Biochemist: The site on our target, an Imm50 family immunity protein from an unclassified Clostridium, mixes greasy side chains with charges of both signs. How does a 67-residue minibinder cover the greasy part while accommodating the charges?

The target sequence: MFTWYDCLDNNKFLITLYNSVPMLGEVQITKLAISDSGNRITIAFKMPFYPESPPKKWKERNYNSAMLELDFFAISMLNINANTNYYIGNIEIKRTENQLIDITISGNINVQFQAESGLIQSVEGYILRSE

The starting binder: MRIRVPASATKEEVAEAVRRAFGASSPVKLMPRNRLRLRYALIDGRLYRVRVEQDGDDLVLDVEPER

A model of the two together, with the target as the first chain:
């Protein structure tokens, strides 16, 4: 499998954080936004596990979790179907033979769309309290 | 930042003008499709909003950080 982040701009920092960047199975989706009159979709989610190789700044702040925000541009074929108010799903991102990006979320929310470009907008550490 | 380019400028010429104005080390990527004159540019890994207005034979680009 070619990895889900290969077709996204700004993927270098993400690659440095993990020995192997995880597949996005059963991730908690914290944001799904349609903006710019339907030309932009933002997906934010909690990574399946904390990086093995976090930056010094994250270590100093005692972060234990990582949040990603992805942006997609020039959207087509958008379908969203959800029955709940708490979203967990498998995120698949792959380049099509037409050089588009095909994004699918499967779970208790189902999302499908295509985009011309995709971007890792941010990779941020934070503290998830679990006591 | 405000950047002026000829109205006849190609997409490639606009991207290069933005690169020069910001002193960017890599080519600027203008993100696709912006029907409301609102475009996005990726400049050295950071997303910017680009508003485009025509002023006679020129386009005036108002380029601001998106975040």
């Amino acid at each position: 499998m070619f990895t889900w982040y290969d077709c996204l701009d700004n993927n270098k920092f993400l690659i440095t954080l993990y020995n192997s960047v995880p597949m996005l199975g059963e991730v908690q989706i914290t944001k799904l936004a349609i903006s710019d009159s339907g030309n932009r979709i933002t997906i934010a989610f909690k990574m399946p596990f904390y990086p093995e190789s976090p930056p010094k700044k994250w270590k100093e702040r005692n972060y234990n979790s990582a949040m990603l925000e992805l942006d997609f541009f020039a959207i087509s074929m958008l379908n969203i179907n959800a029955n709940t108010n708490y979203y967990i799903g498998n995120i698949e991102i792959k380049r099509t033979e037409n050089q588009l990006i095909d994004i699918t979320i499967s779970g208790n929310i189902n999302v499908q769309f295509q985009a011309e470009s995709g971007l890792i907008q941010s990779v941020e550490g934070y503290i998830l309290r679990s006591e | 930042m405000r950047i002026r380019v000829p109205a006849s400028a190609t997409k490639e010429e606009v991207a290069e003008a933005v690169r020069r104005a910001f002193g960017a080390s890599s080519p600027v990527k203008l993100m696709p499709r912006n029907r409301l004159r609102l475009r996005y540019a990726l400049i050295d890994g950071r997303l910017y909003r680009v508003r485009v207005e025509q002023d006679g034979d020129d386009l005036v680009l108002d380029v601001e950080p998106e975040r």

Structural biologist: The structures and outcomes here are all computed, so experiments might tell a different story. Each variant is compared with its parent, the best design so far.

Biochemist: Binder Ala41 and Arg49 are strand residues without steady target contacts. Does changing Ala41 to Val and Arg49 to Met leave binding intact?

Structural biologist: Yes, and predicted binding improves, making this the parent. Neither new residue touches the target steadily, but the pose shifts: binder Met31 meets target Ser117, and binder Arg33 hydrogen-bonds to the backbone of target Gln99, while some other contacts lapse. The effect seems indirect.

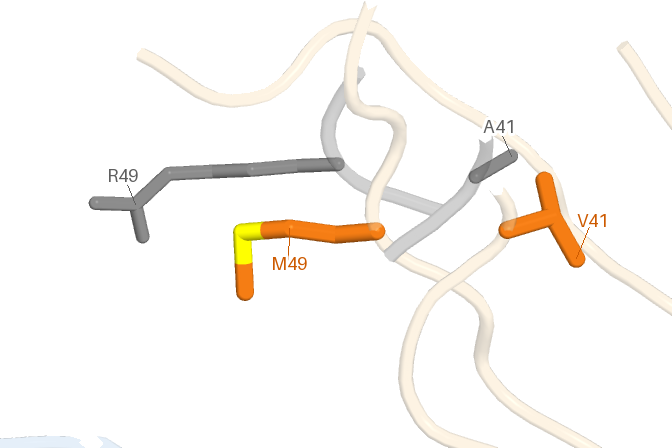
Arg49 to Met and Ala41 to Val, with old side chains gray and new ones orange; target residues, blue in close-ups, are too distant to appear. In every panel, a dashed line is a polar contact in that particular model; the text counts only contacts that most of the models share.

Biochemist: Binder Tyr40 hydrogen-bonds to target Asp36 and lies against target Phe73; binder Leu38 has no steady partner. Would Leu38 to Gly with Tyr40 to Arg make a stronger or weaker candidate?

Structural biologist: Much weaker, by prediction, with no reliable placement on the target. Losing the ring or loosening the loop with glycine could each be responsible.

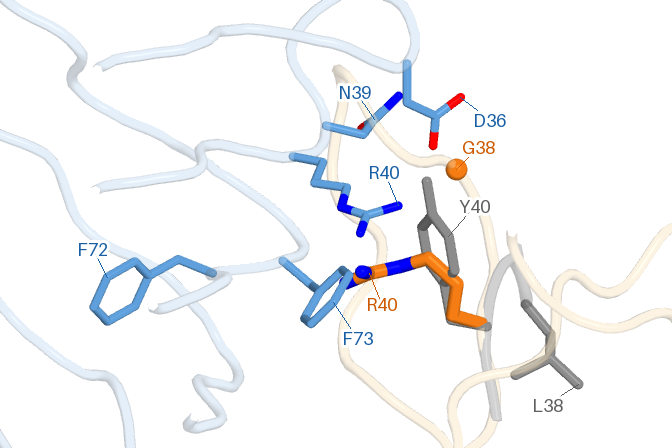
Tyr40 to Arg and Leu38 to Gly, laid onto the parent's pose near target Asp36, Arg40 and Phe73.

Biochemist: Binder Glu66 forms a salt bridge with target Arg40. For Glu66 to Val, is binding stronger or weaker?

Structural biologist: Weaker in the model, and the pose becomes uncertain. Valine cannot pair with arginine, which suggests the charge matters.

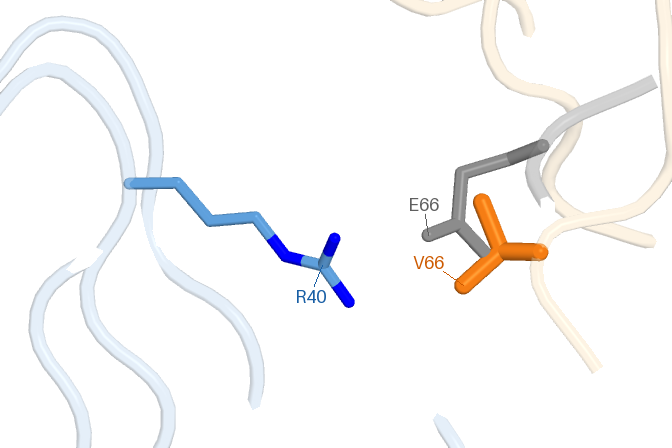
Glu66 to Val beside target Arg40.

Biochemist: Binder Pro32, in a loop, rests on target Ala74. Does Pro32 to Ser gain or lose affinity?

Structural biologist: It gains a great deal of predicted affinity and becomes the parent. Serine only grazes target Ala74 and Glu116, but binder Met31 gains a backbone hydrogen bond to target Ser117. Removing proline's ring may let the loop settle against that strand.

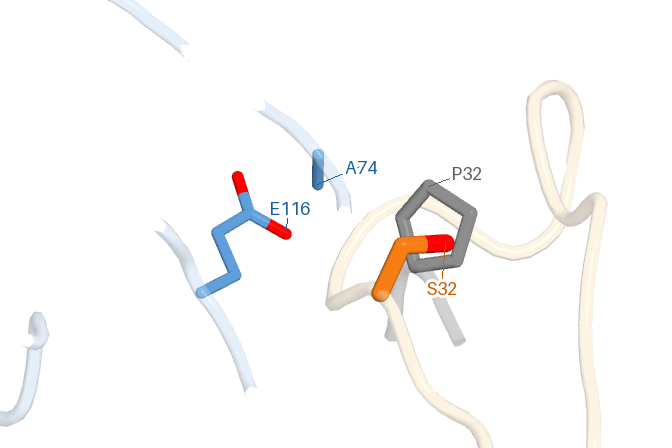
Pro32 to Ser near target Ala74 and Glu116.

Biochemist: Binder Arg39 pairs with target Asp36, Tyr40 touches target Asp36, Arg40 and Phe73, and Arg67 pairs with target Glu69 but sits near target Arg40. Would Arg39 to Ser, Tyr40 to Leu and Arg67 to Glu make binding worse or better?

Structural biologist: Far worse, the model says, and no dependable pose emerges. Two salt bridges and the ring are removed together, so the blame cannot be divided.

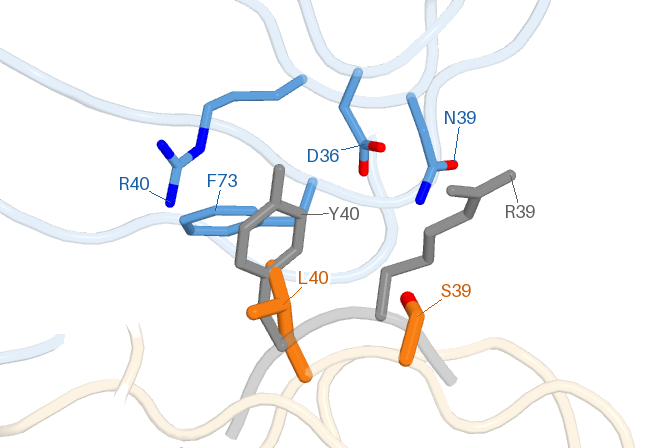
Tyr40 to Leu and Arg39 to Ser near target Asp36, Asn39, Arg40 and Phe73.

Biochemist: Binder Arg33 touches target Asn98, Gln99, Leu100 and Glu116, Met49 has no steady contact, and Glu66 pairs with target Arg40. Does binding survive Arg33 to Tyr, Met49 to Arg and Glu66 to Asp?

Structural biologist: Yes, it is predicted to improve, and all three enter the parent. Tyr33 keeps the hydrogen bonds involving the backbone at target Gln99 and Glu116, Asp66 keeps the salt bridge, and Arg49 finds no steady partner. These contacts don't explain the gain.

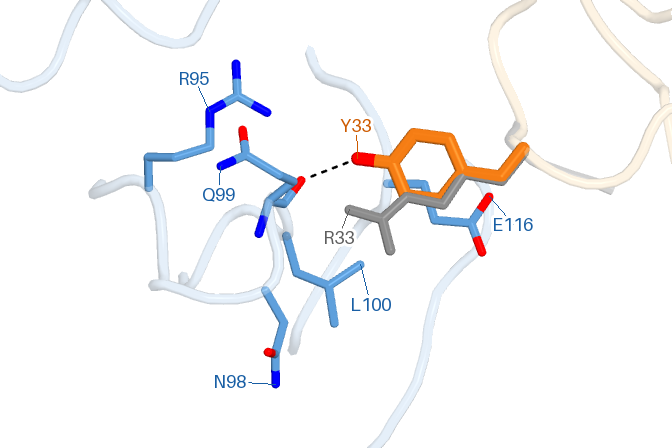
Arg33 to Tyr near target Gln99, Leu100 and Glu116.

Biochemist: Binder Lys29 pairs with target Asp9, Met31 covers target Phe73 and Ser117, and Arg39 pairs with target Asp36. Is a variant with Lys29 to Leu, Met31 to Ile and Arg39 to Ala a stronger or weaker candidate?

Structural biologist: Much weaker, it seems; the model cannot place it with confidence. Both aspartates lose their cationic partners, a plausible cause, though branched isoleucine may also fit poorly.

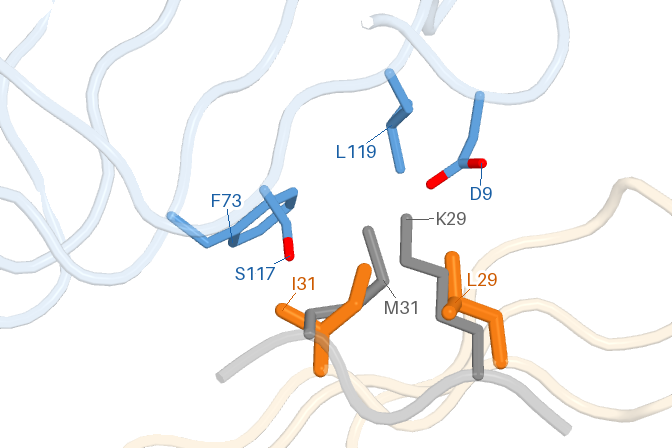
Met31 to Ile and Lys29 to Leu near target Asp9, Phe73 and Ser117.

Biochemist: Binder Leu47 sits on a strand against target Phe73 and Leu119. With Leu47 to His, stronger or weaker?

Structural biologist: Far weaker in prediction, without a trustworthy pose. A polar ring probably suits this greasy patch badly.

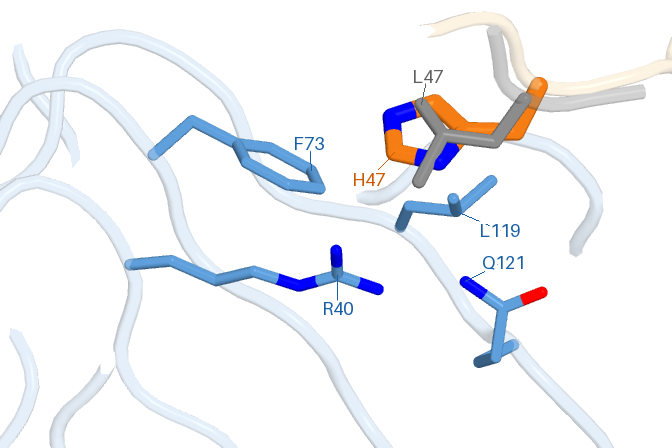
Leu47 to His near target Phe73 and Leu119.

Biochemist: Binder Met31 contacts target Phe73 and Ser117, Asn34 brushes target Glu116, and Asp66 pairs with target Arg40. Do Met31 to Leu, Asn34 to Asp and Asp66 to Gln gain or lose affinity?

Structural biologist: They lose much predicted affinity. Leu31 keeps methionine's contacts, but Gln66 offers only a hydrogen bond, Asp34 puts negative charge by target Glu116, and binder Leu47 leaves target Leu119. Poorer charge matching may contribute.

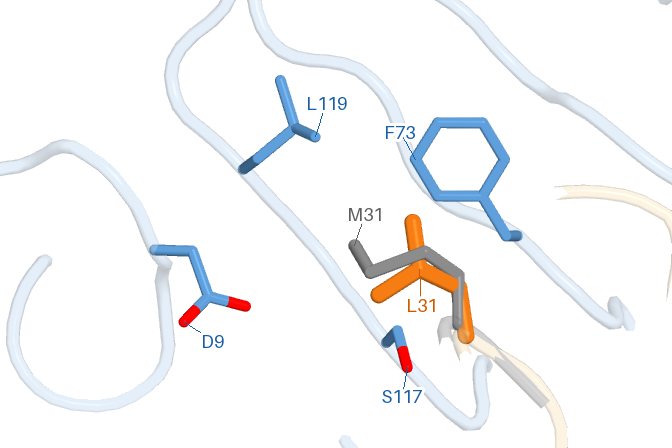
Met31 to Leu near target Phe73 and Ser117.

Biochemist: Binder Met31 meets target Phe73 and Ser117, Tyr33 meets target Gln99 and Glu116, and Tyr40 hydrogen-bonds to target Asp36. Would Met31 to Val, Tyr33 to Arg and Tyr40 to Phe be worse or better?

Structural biologist: Much worse for modelled binding. Val31 stops packing against target Ser117, Phe40 lacks the hydroxyl for target Asp36, and binder Arg49 takes over that aspartate from Arg39. Arg33 gains a salt bridge to target Glu116, apparently too little to compensate.

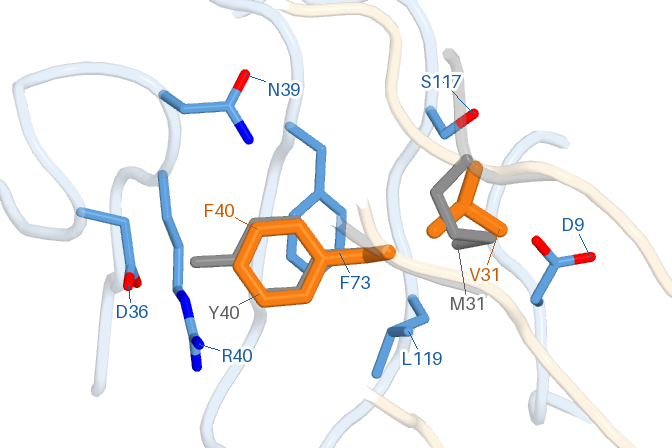
Tyr40 to Phe and Met31 to Val near target Asp36, Phe73 and Ser117.

Biochemist: Binder Lys29 pairs with target Asp9, Leu42 touches target Asp9 and Leu119, and Leu47 touches target Phe73 and Leu119. Do Lys29 to Ser, Leu42 to Gln and Leu47 to Ile leave binding intact?

Structural biologist: No, predicted binding falls sharply. Ile47 keeps both contacts, Ser29 loses its partner, and Gln42 leaves target Leu119 to hydrogen-bond with target Asp9 and Asn10. Those bonds probably cannot repay a lost salt bridge and greasy contact.

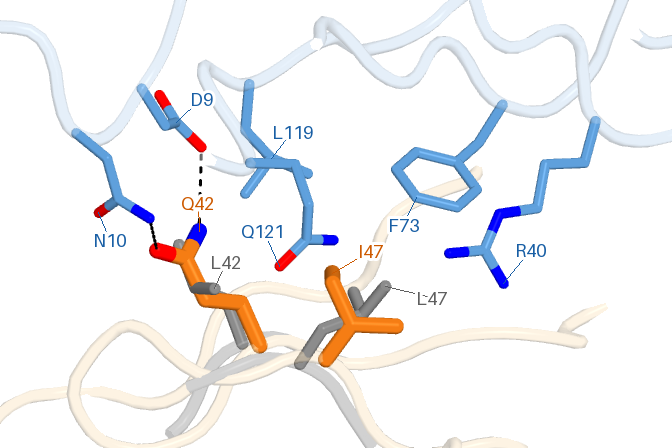
Leu47 to Ile and Leu42 to Gln near target Asp9, Asn10, Phe73 and Leu119.

Biochemist: Binder Ser32 just skims target Ala74 and Glu116. Would Ser32 to Thr be a stronger or weaker candidate?

Structural biologist: Weaker, the model suggests. Threonine presses on target Ala74, as proline did, and binder Arg39 packs less against target Asp36. This position seems to prefer little bulk.

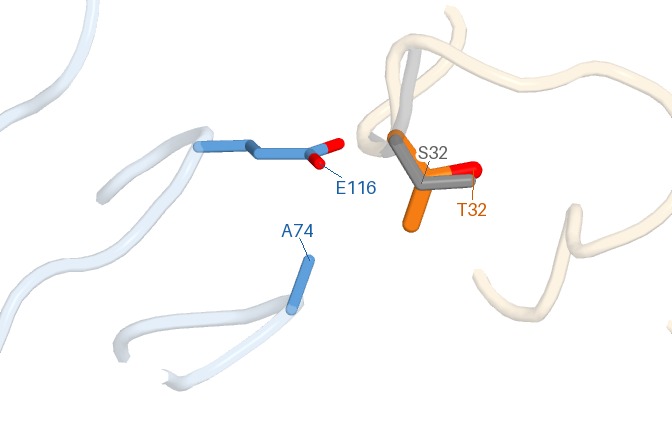
Ser32 to Thr near target Ala74 and Glu116.

Biochemist: Binder Met31 and Tyr40 both lie against target Phe73. With Met31 to Leu and Tyr40 to Arg, stronger or weaker?

Structural biologist: Much weaker as computed, with no settled pose. The new arginine might be repelled by target Arg40, but neither replacement is tested alone.

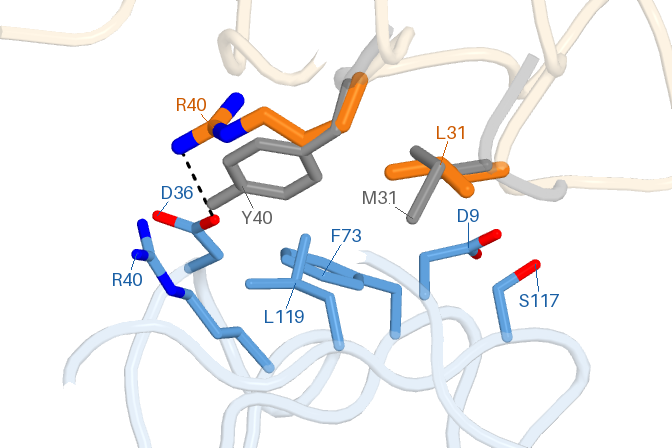
Met31 to Leu and Tyr40 to Arg near target Asp36, Arg40 and Phe73.

Biochemist: Binder Arg39 lies along target Asn39 and pairs with target Asp36. Does Arg39 to Asn gain or lose affinity?

Structural biologist: It loses predicted affinity. Asparagine makes no steady contact, and binder Tyr33 loses its bond to target Gln99. Arginine's reach and charge both appear useful.

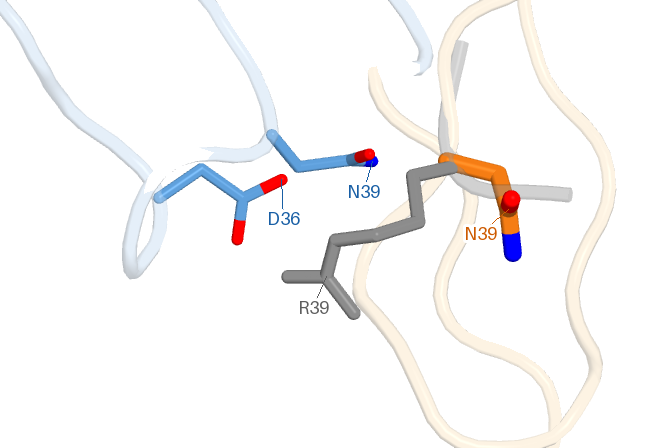
Arg39 to Asn near target Asp36 and Asn39.

Biochemist: Binder Lys29 pairs with target Asp9, and Asp66 with target Arg40. Would Lys29 to Gln with Asp66 to Glu be worse or better?

Structural biologist: Worse, in prediction. Glu66 keeps its salt bridge while Gln29 hardly reaches target Asp9, so the missing lysine is the likelier cause.

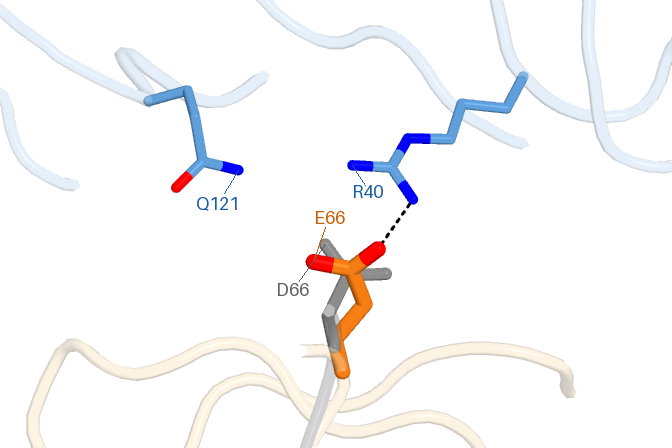
Asp66 to Glu near target Arg40 and Gln121.

Biochemist: Binder Arg39 pairs with target Asp36, and the backbone of Gly45 hydrogen-bonds to target Asn10. Does binding survive Arg39 to Leu and Gly45 to Gln?

Structural biologist: No, the model has it badly impaired. Leu39 touches only target Asn39, and binder Tyr33 loses some contacts. Gln45 keeps the backbone bond and adds packing, but may strain a loop suited to glycine.

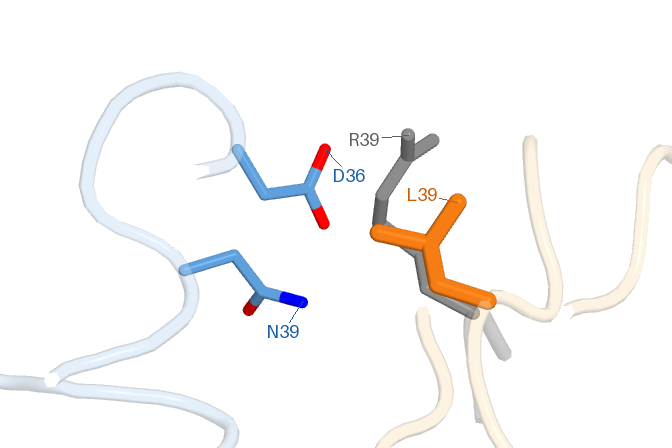
Arg39 to Leu near target Asp36 and Asn39.

Biochemist: Binder Arg39 and Tyr40 both hold target Asp36. Is Arg39 to Leu with Tyr40 to Asn a stronger or weaker candidate?

Structural biologist: Weaker, by prediction. Leu39 keeps target Asn39 and Asn40 keeps target Phe73, but both release the aspartate, the likely cost. The drop is smaller than when Leu39 accompanies Gln45, adding to the suspicion of that glutamine.

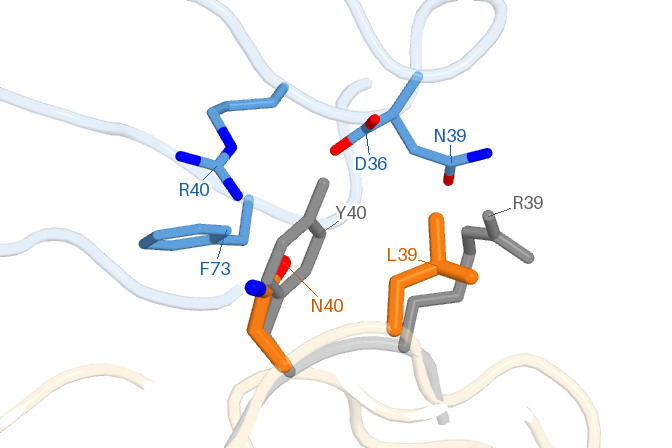
Tyr40 to Asn and Arg39 to Leu near target Asp36, Asn39 and Phe73.

Biochemist: Binder Lys29 pairs with target Asp9, and Leu47 covers target Phe73 and Leu119. With Lys29 to Asp and Leu47 to Met, stronger or weaker?

Structural biologist: Far weaker, the model indicates. Met47 retains both contacts, whereas Asp29 faces target Asp9, so attraction turning into repulsion probably dominates.

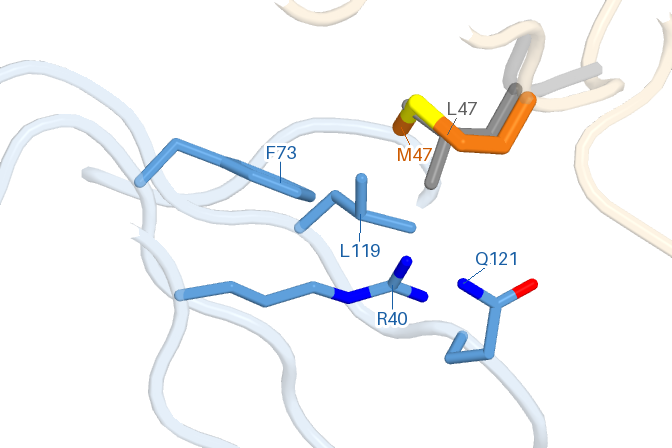
Leu47 to Met near target Phe73 and Leu119.

Biochemist: Binder Leu42 and Leu47 share target Leu119. Do Leu42 to Val and Leu47 to His gain or lose affinity?

Structural biologist: They lose heavily in predicted affinity, and the placement is unreliable. His47 does that alone, so valine's effect is unknown.

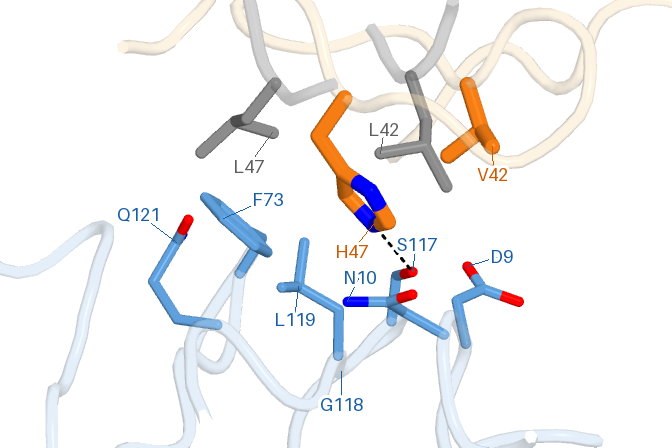
Leu47 to His and Leu42 to Val near target Asp9, Phe73 and Leu119.

Biochemist: Which design is best overall?

Structural biologist: The one carrying Pro32 to Ser, Arg33 to Tyr, Ala41 to Val and Glu66 to Asp, with position 49 back to arginine. Its interface is confidently modelled, and it is predicted to bind far better than the start.

Its sequence: MRIRVPASATKEEVAEAVRRAFGASSPVKLMSYNRLRLRYVLIDGRLYRVRVEQDGDDLVLDVEPDR

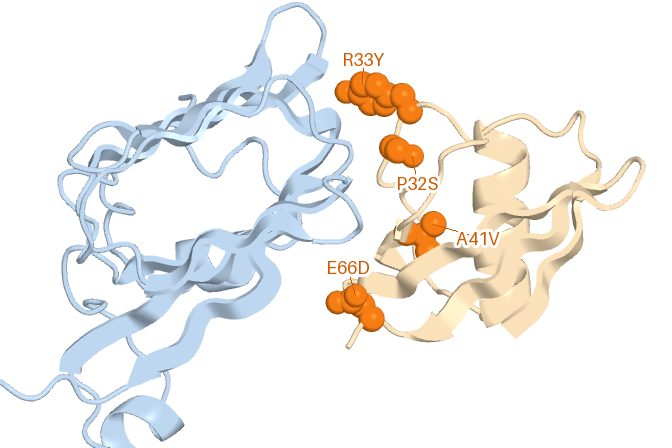
The final complex, with the target pale blue, the binder pale orange and side chains differing from the start as orange spheres.

Biochemist: So what does this target want from a binder?

Structural biologist: The predictions favor a greasy center, with binder Met31, Leu42 and Leu47 over target Phe73 and Leu119, and Tyr40 linking target Phe73 to Asp36. Around it they favor matched charges: binder Lys29 for target Asp9, Arg39 for target Asp36, and an acid at 66 for target Arg40. Backbone hydrogen bonds from binder Met31, Tyr33 and Gly45 complete the interface, with a small serine at 32.

They disfavor polar residues in the center, neutralized or reversed charges at those salt bridges, and proline or threonine at 32. Single replacements support the preferences at binder positions 32, 39, 47 and 66; the rest are less certain because they come from combined changes.